How do you grip a surface that offers so few polar handles? This site, on a DUF2937 family protein from Hyphomicrobiales, is mostly greasy helix, with an arginine at one end and a cluster of glutamates at the other. The binder is a 75-residue minibinder that meets it with two helices. All structures here are modeled, so read every effect on binding as a prediction, not a measurement.

Target: MSVAGRTAVLGLALAGGLAGSQAPEFAQQYRQRLGGAVDEMRQVVAEFDEDVRRNGLDRDEAVSLYAQSPEAFLKDRGLSMKRLLSRFSTLSRQQAELELAEPLMRPVIVLRNPDQQIVQGAWQIYEPAVPVTAAGAVWAFAGLSLIGGFAWFSGKMLRFLFVNNRRRSEATPS

Starting binder: DDAVAERLLARLKQLLKRLMQRVVQDELQKNRRRYDRYRDRYDPDLDRRYERQYDSSERFIEAIAAFAQRFLDFI

Structure prediction before any mutation:
Amino acid sequence: MSVAGRTAVLGLALAGGLAGSQAPEFAQQYRQRLGGAVDEMRQVVAEFDEDVRRNGLDRDEAVSLYAQSPEAFLKDRGLSMKRLLSRFSTLSRQQAELELAEPLMRPVIVLRNPDQQIVQGAWQIYEPAVPVTAAGAVWAFAGLSLIGGFAWFSGKMLRFLFVNNRRRSEATPS
Amino acid sequence: DDAVAERLLARLKQLLKRLMQRVVQDELQKNRRRYDRYRDRYDPDLDRRYERQYDSSERFIEAIAAFAQRFLDFI
Repeated sequence: MSVAGRTAVLGLALAGGLAGSQAPEFAQQYRQRLGGAVDEMRQVVAEFDEDVRRNGLDRDEAVSLYAQSPEAFLKDRGLSMKRLLSRFSTLSRQQAELELAEPLMRPVIVLRNPDQQIVQGAWQIYEPAVPVTAAGAVWAFAGLSLIGGFAWFSGKMLRFLFVNNRRRSEATPS
Repeated sequence: DDAVAERLLARLKQLLKRLMQRVVQDELQKNRRRYDRYRDRYDPDLDRRYERQYDSSERFIEAIAAFAQRFLDFI
């Protein structure tokens, strides 16, 4: 490969590294926004649990009462509460995973089960920074190898096609 | 000049390889110190969960190092 081609691939790889280096900081922004969302849901769930306790029920019984109602509005309320309880459970587990994890692994945990609303919120307010941490550097090498590898493969494919086209042209002497 | 460019590219690749090796070793050592701290606290259930996370972190770091090394070798 020419020096110019290798320089271009390395340049794209370094750009990928800069982008990848942002992963721990984005995961930190996600984690902060996740904490706020869980705290808000905890208050709503606590009020629901108090209502359930006051009426001598448990959660399953309360949700069943909504589902058994002949009123469509009460059925819809029950479905909405069921979705809230499920999302609260899921996000609370994710929060606990993120708190146990060190910064290197936090982006992996987010990628495995990203909550779309939290991702969108974190992305809208995200201000990129150049982190000077070992976790950021590891992710930089991940981004470098990913983007550099795609650039290298793409360059190899284009060169392969160019060589084949030239050989076909040379096979028709004039 | 292509000869000067070749030498600069080779030096840059060597710098990136050394930096990668240092970053990988630093992160693996940090992960080990964190595991050793939790192991010193007696809790069999926590030890099993953290051991799994430590292994996952170690494999992730090693995979990135391997992929980055291969890329830098090929260019």

Each round mutates the incumbent, the best design so far. Mutated residues always belong to the binder.

## Round 1: position 68

With leucine in place of Ala68, predicted binding falls below the incumbent's. The alanine, on helix 2, lies against the target's Phe141, and the variant has no reliable modeled arrangement. A methyl group may be about all that fits beside this ring. Alanine stays.

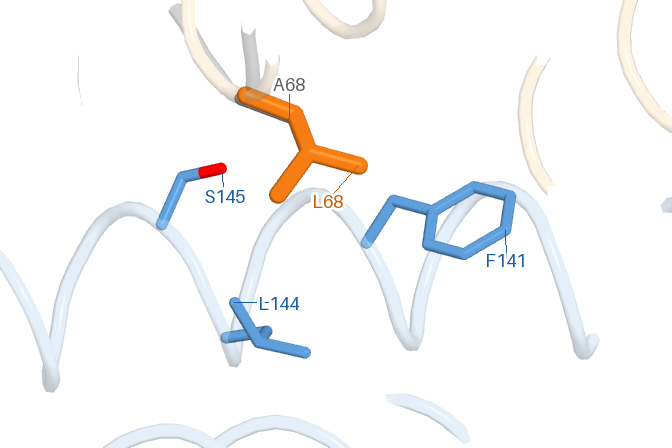
Leucine in place of Ala68 near the target's Phe141, Leu144 and Ser145, with the old side chain gray, the new one orange and target residues blue. Each close-up shows one of several predicted models, with close polar atoms joined by dashes; the discussion ignores those that don't recur across predictions.

## Round 2: positions 12 and 23

Methionine in place of Leu12, with isoleucine in place of Val23, is expected to weaken binding. On helix 1, Leu12 touches the target's Leu10, and Val23 its Ala137 and Val138. Both replacements remain hydrophobic, so shape is the likelier problem, but the variant cannot be placed with confidence and neither mutation can be singled out. Both are dropped.

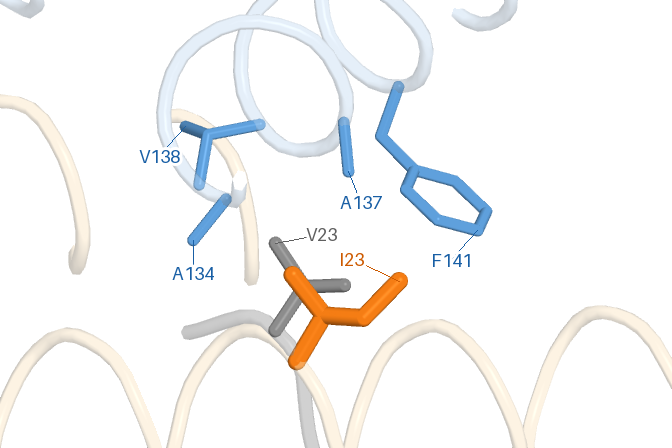
Isoleucine in place of Val23, with the target's Ala134, Ala137, Val138 and Phe141.

## Round 3: positions 20 and 27

Glutamine in place of Met20 and lysine in place of Glu27 should weaken the complex greatly, according to the prediction. Met20 rests on the target's Phe141, and Glu27 on its Leu104, Ala134 and Val138. No dependable docking emerges. An amide against the ring or a long cation in that nonpolar patch could be responsible, and neither is kept.

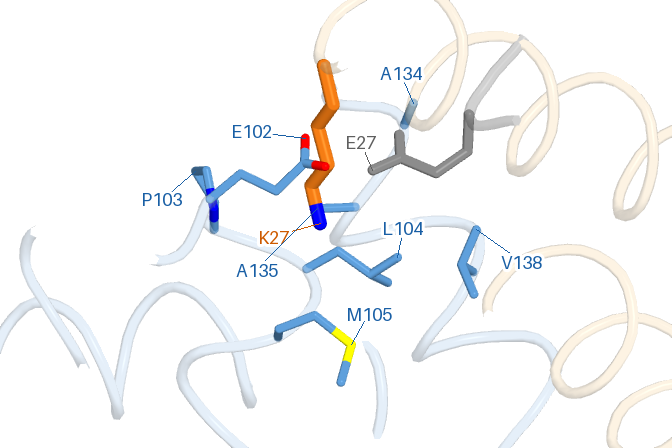
Lysine in place of Glu27, overlaid on the earlier design's pose, near the target's Glu102, Leu104, Ala134 and Val138.

## Round 4: positions 9 and 64

For tyrosine in place of both Leu9 and Ile64, the computed consequence is a large loss. Leu9 only grazes the target's first helix, whereas Ile64 nestles among its Val138, Phe141 and Ala142. Crowding at 64 is plausible, though the variant's placement is too uncertain to show it and position 9 could contribute. The incumbent stands.

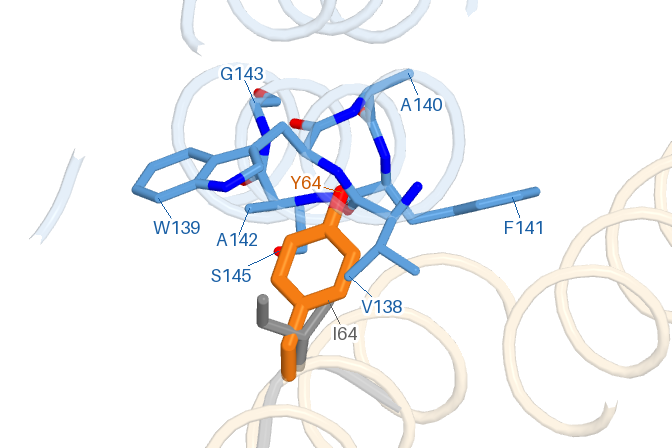
Tyrosine in place of Ile64, overlaid on the earlier design's pose, near the target's Val138, Phe141 and Ala142.

## Round 5: position 34

With phenylalanine in place of Arg34, the modeled complex strengthens. The arginine, on helix 1, forms a salt bridge with the target's Glu102. The ring gives that up but spreads over Leu100, Ala101, Glu102 and Pro103. Burying this loop region is apparently worth more than an ion pair that must compete with water. This variant becomes the incumbent.

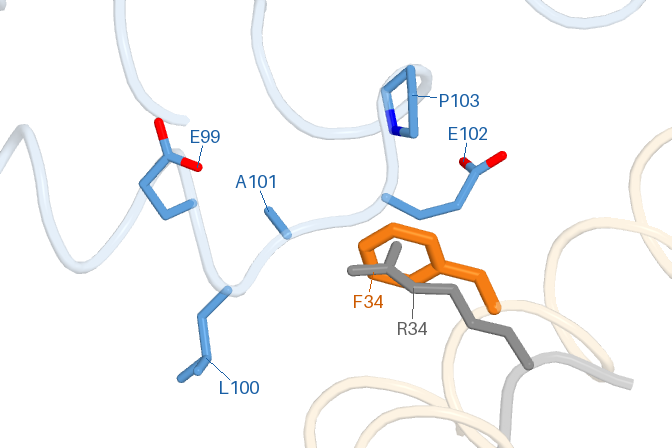
Phenylalanine in place of Arg34, beside the target's Leu100, Ala101, Glu102 and Pro103.

## Round 6: positions 12, 19 and 50

Put threonine in place of Leu12, isoleucine in place of Leu19 and phenylalanine in place of Tyr50, and the predicted hold is about the same. They keep their respective target partners, Leu10, Phe141 and Leu100, which suggests some latitude here. Elsewhere, the binder's Lys30 loses the target's Ala134, and its Phe34 loses Pro103. Nothing is carried forward.

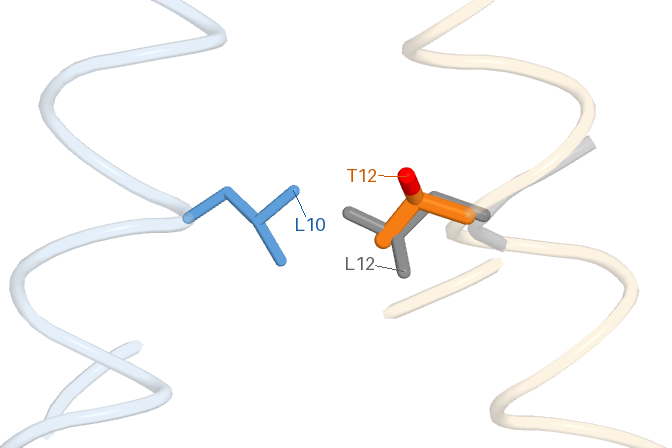
Threonine in place of Leu12, next to the target's Leu10.

## Round 7: position 27

With leucine in place of Glu27, predicted binding drops far below the incumbent's. Although close to the like charge of the target's Glu102, the glutamate contacts Leu104, Ala134, Ala135 and Val138 and hydrogen-bonds to the Ala135 backbone. The variant finds no convincing fit. Leucine cannot make that bond, and its forked bulk may also suit the space poorly. Glutamate stays.

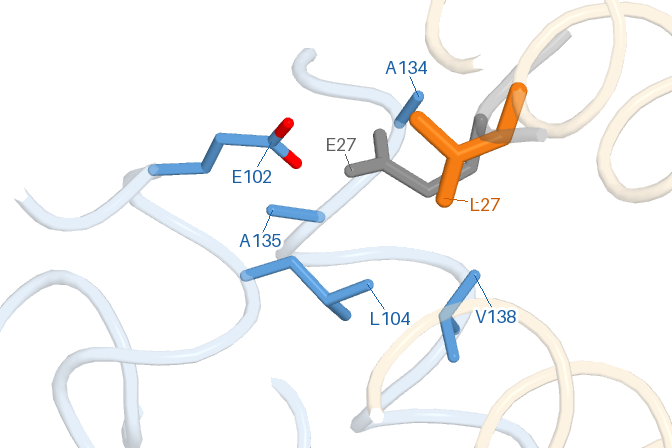
Leucine in place of Glu27, among the target's Glu102, Leu104, Ala134, Ala135 and Val138.

## Round 8: positions 35, 60 and 68

Asparagine in place of Tyr35, with methionine in place of both Phe60 and Ala68, is expected to weaken binding severely. Tyr35 touches the target's Glu102, and Phe60 sits among its Leu104, Met105, Val108 and Trp139. The variant's position is unresolved. Losing that well-surrounded ring could be costly, as could again enlarging Ala68 beside Phe141. All are discarded.

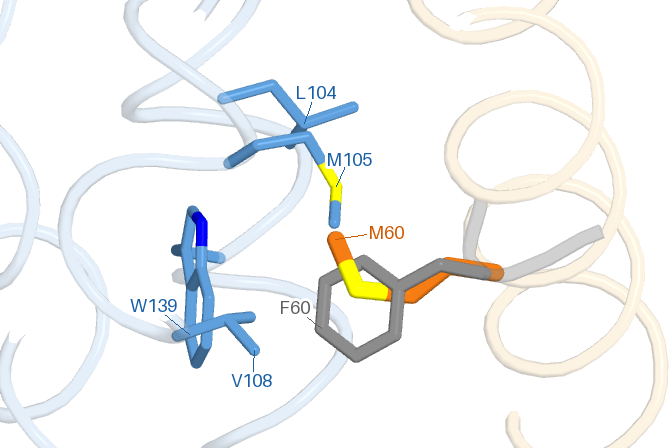
Methionine in place of Phe60, with the target's Leu104, Met105, Val108 and Trp139.

## Round 9: position 9

Isoleucine in place of Leu9 is predicted to strengthen the complex. In the incumbent, leucine contacts the target's Arg6, and isoleucine reaches Leu10 as well. The binder's Asp2 also picks up the target's Val3, and its Leu16 picks up Phe141. Branching nearer the backbone may seat helix 1 more snugly. The mutation is kept.

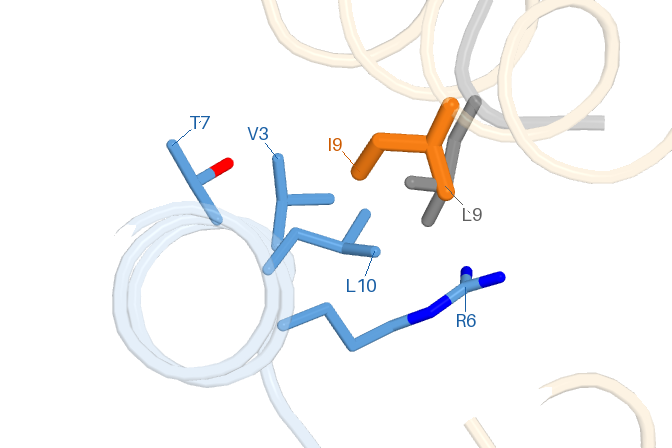
Isoleucine in place of Leu9, near the target's Val3, Arg6, Thr7 and Leu10.

## Round 10: position 23

For isoleucine in place of Val23, now alone, the computed result is a loss. Valine touches the target's Ala137 and Val138, but isoleucine keeps only Ala137. The binder's Glu27 also loses Ala135, hydrogen bond included, and Phe34 loses Leu100. The extra carbon seems to prop helix 1 away, which could also explain round 2. Valine stays.

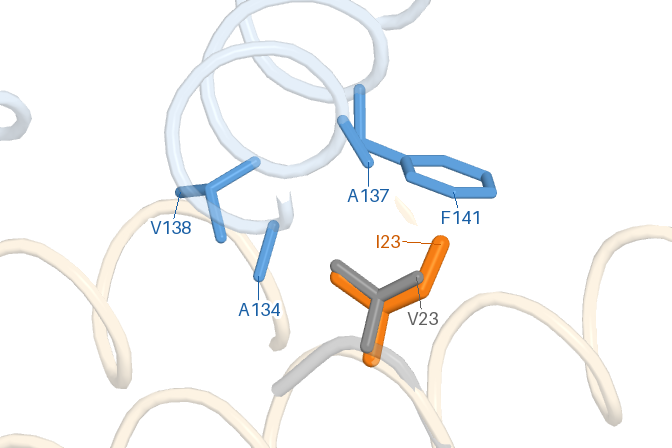
Isoleucine in place of Val23, facing the target's Ala134, Ala137, Val138 and Phe141.

## Round 11: positions 27, 30 and 53

With alanine in place of Glu27, glutamate in place of Lys30 and phenylalanine in place of Gln53, the modeled complex strengthens. Ala27 barely reaches the target, giving up the backbone hydrogen bond but removing a negative charge near Glu102. Glu30 loses lysine's contact with Ala134 and only brushes Glu102. On helix 2, Phe53 covers the target's Glu97, Leu100 and Ala101, where glutamine made little contact, and the binder's Arg49 gains Leu100.

The ring is a tempting explanation, but no variant isolates it. The hydrogen bond is dispensable in this combination, so leucine's trouble in round 7 may involve its shape. All three mutations are kept.

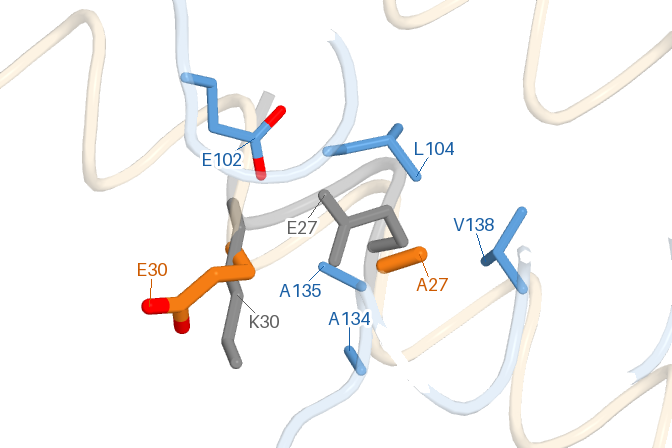
Alanine in place of Glu27 and glutamate in place of Lys30, near the target's Glu102, Leu104, Ala134, Ala135 and Val138.

## Round 12: position 34

Put arginine in place of Phe34, and the predicted hold loosens. The salt bridge to the target's Glu102 returns, with a contact to Pro103, and the binder's Phe67 gains Ser145. However, position 34 no longer covers Leu100 and Ala101. As in round 5, nonpolar coverage appears to outweigh charge pairing, so phenylalanine stays.

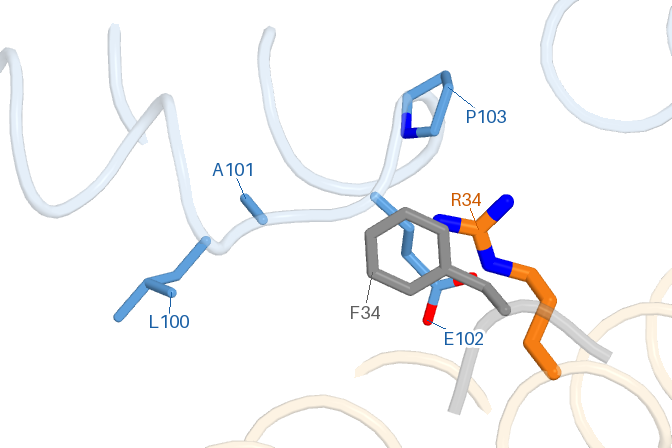
Arginine in place of Phe34, beside the target's Leu100, Ala101, Glu102 and Pro103.

## Round 13: positions 57 and 74

With threonine in place of both Ser57 and Phe74, predicted binding improves on the incumbent's. These helix 2 positions keep their respective target partners, Met105 and Trp152. The added methyl at 57 may suit methionine, but the contacts do not really explain the gain. The binder's Phe67 picks up Ser145, yet it also did so in round 12's weaker variant. Both threonines are adopted.

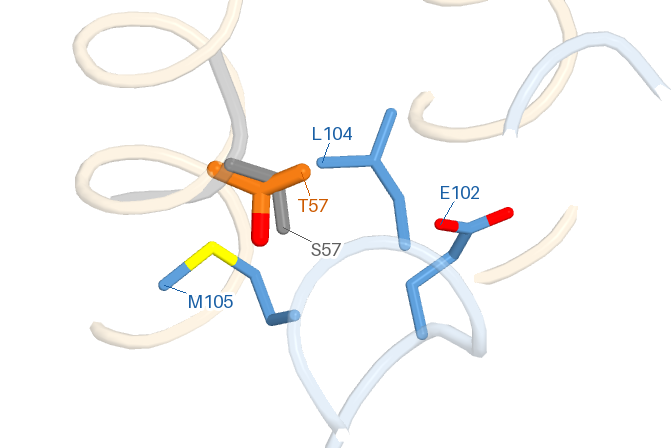
Threonine in place of Ser57, near the target's Glu102, Leu104 and Met105.

## Round 14: position 20

Leucine in place of Met20 is expected to leave binding essentially as is. Both side chains lie against the target's Phe141, and they are similar in size and greasiness, which is probably what that ring needs. The incumbent keeps methionine.

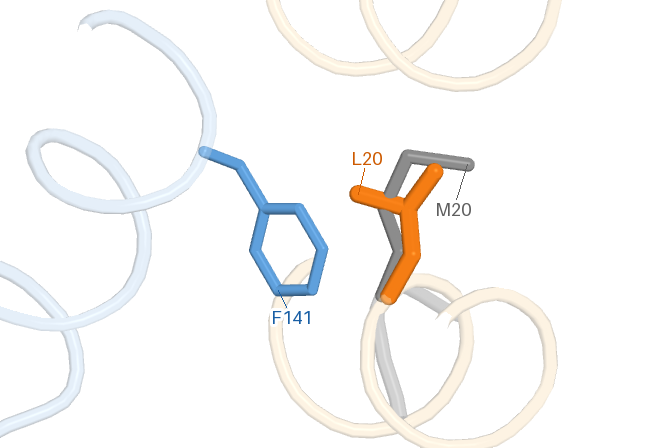
Leucine in place of Met20, against the target's Phe141.

## Round 15: positions 20, 26 and 49

Leucine in place of Met20, glutamine in place of Asp26 and tyrosine in place of Arg49 leave the predicted complex about as strong as before. Leu20 retains the target's Phe141, Tyr49 retains Leu100, and the longer Gln26 reaches Ala134, which aspartate only skims. That extra contact brings no evident benefit, and none of these is kept.

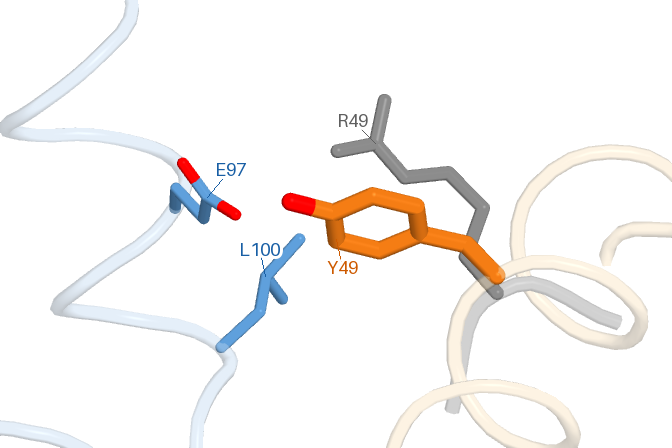
Tyrosine in place of Arg49, with the target's Glu97 and Leu100.

## Round 16: positions 5 and 20

For leucine in place of both Ala5 and Met20, the computed result is no real difference. Leu5 makes fuller contact with the target's Val3 than alanine does, and Leu20 again meets Phe141. The binder's Ile75 gains Trp152 while Phe34 loses Leu100, so the small shifts may cancel. The incumbent stands.

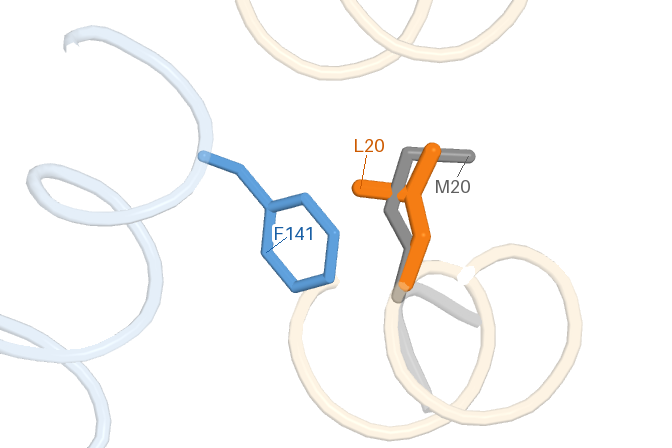
Leucine in place of Met20, next to the target's Phe141.

## What the target wants

The best design comes from round 13, with Ile9, Ala27, Glu30, Phe34, Phe53, Thr57 and Thr74 as its changes. Its modeled interface is confident, and its predicted binding far exceeds the starting binder's.

Final binder: DDAVAERLIARLKQLLKRLMQRVVQDALQENRRFYDRYRDRYDPDLDRRYERFYDSTERFIEAIAAFAQRFLDTI

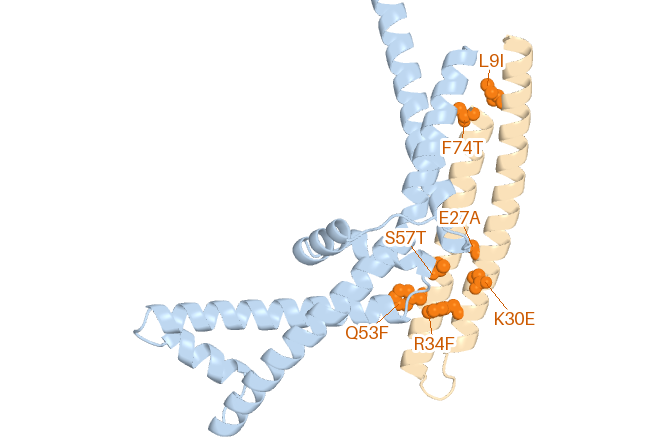
The final complex, with the target pale blue, the binder pale orange and side chains that differ from the start as orange spheres.

The predictions favor a closely fitted nonpolar face. The binder's Leu16, Leu19, Met20, Val23, Ile64 and Ala68 surround the target's Phe141. Keep valine at 23 and alanine at 68, while methionine or leucine serves at 20. Phe60 sits in the patch around the target's Met105 and Trp139, and Phe71 lies over its Gly148 and Gly149, although neither ring is tested alone.

At the ends, the predictions favor isoleucine at 9 against the target's Arg6 and Leu10, and phenylalanine at 34 across its Leu100 to Pro103, despite the acidic surroundings. Phe53 with Ala27 and Glu30, and Thr57 with Thr74, are supported only as groups. Avoid extra bulk at 23 and 68, leucine at 27, and trading the ring at 34 for a salt bridge.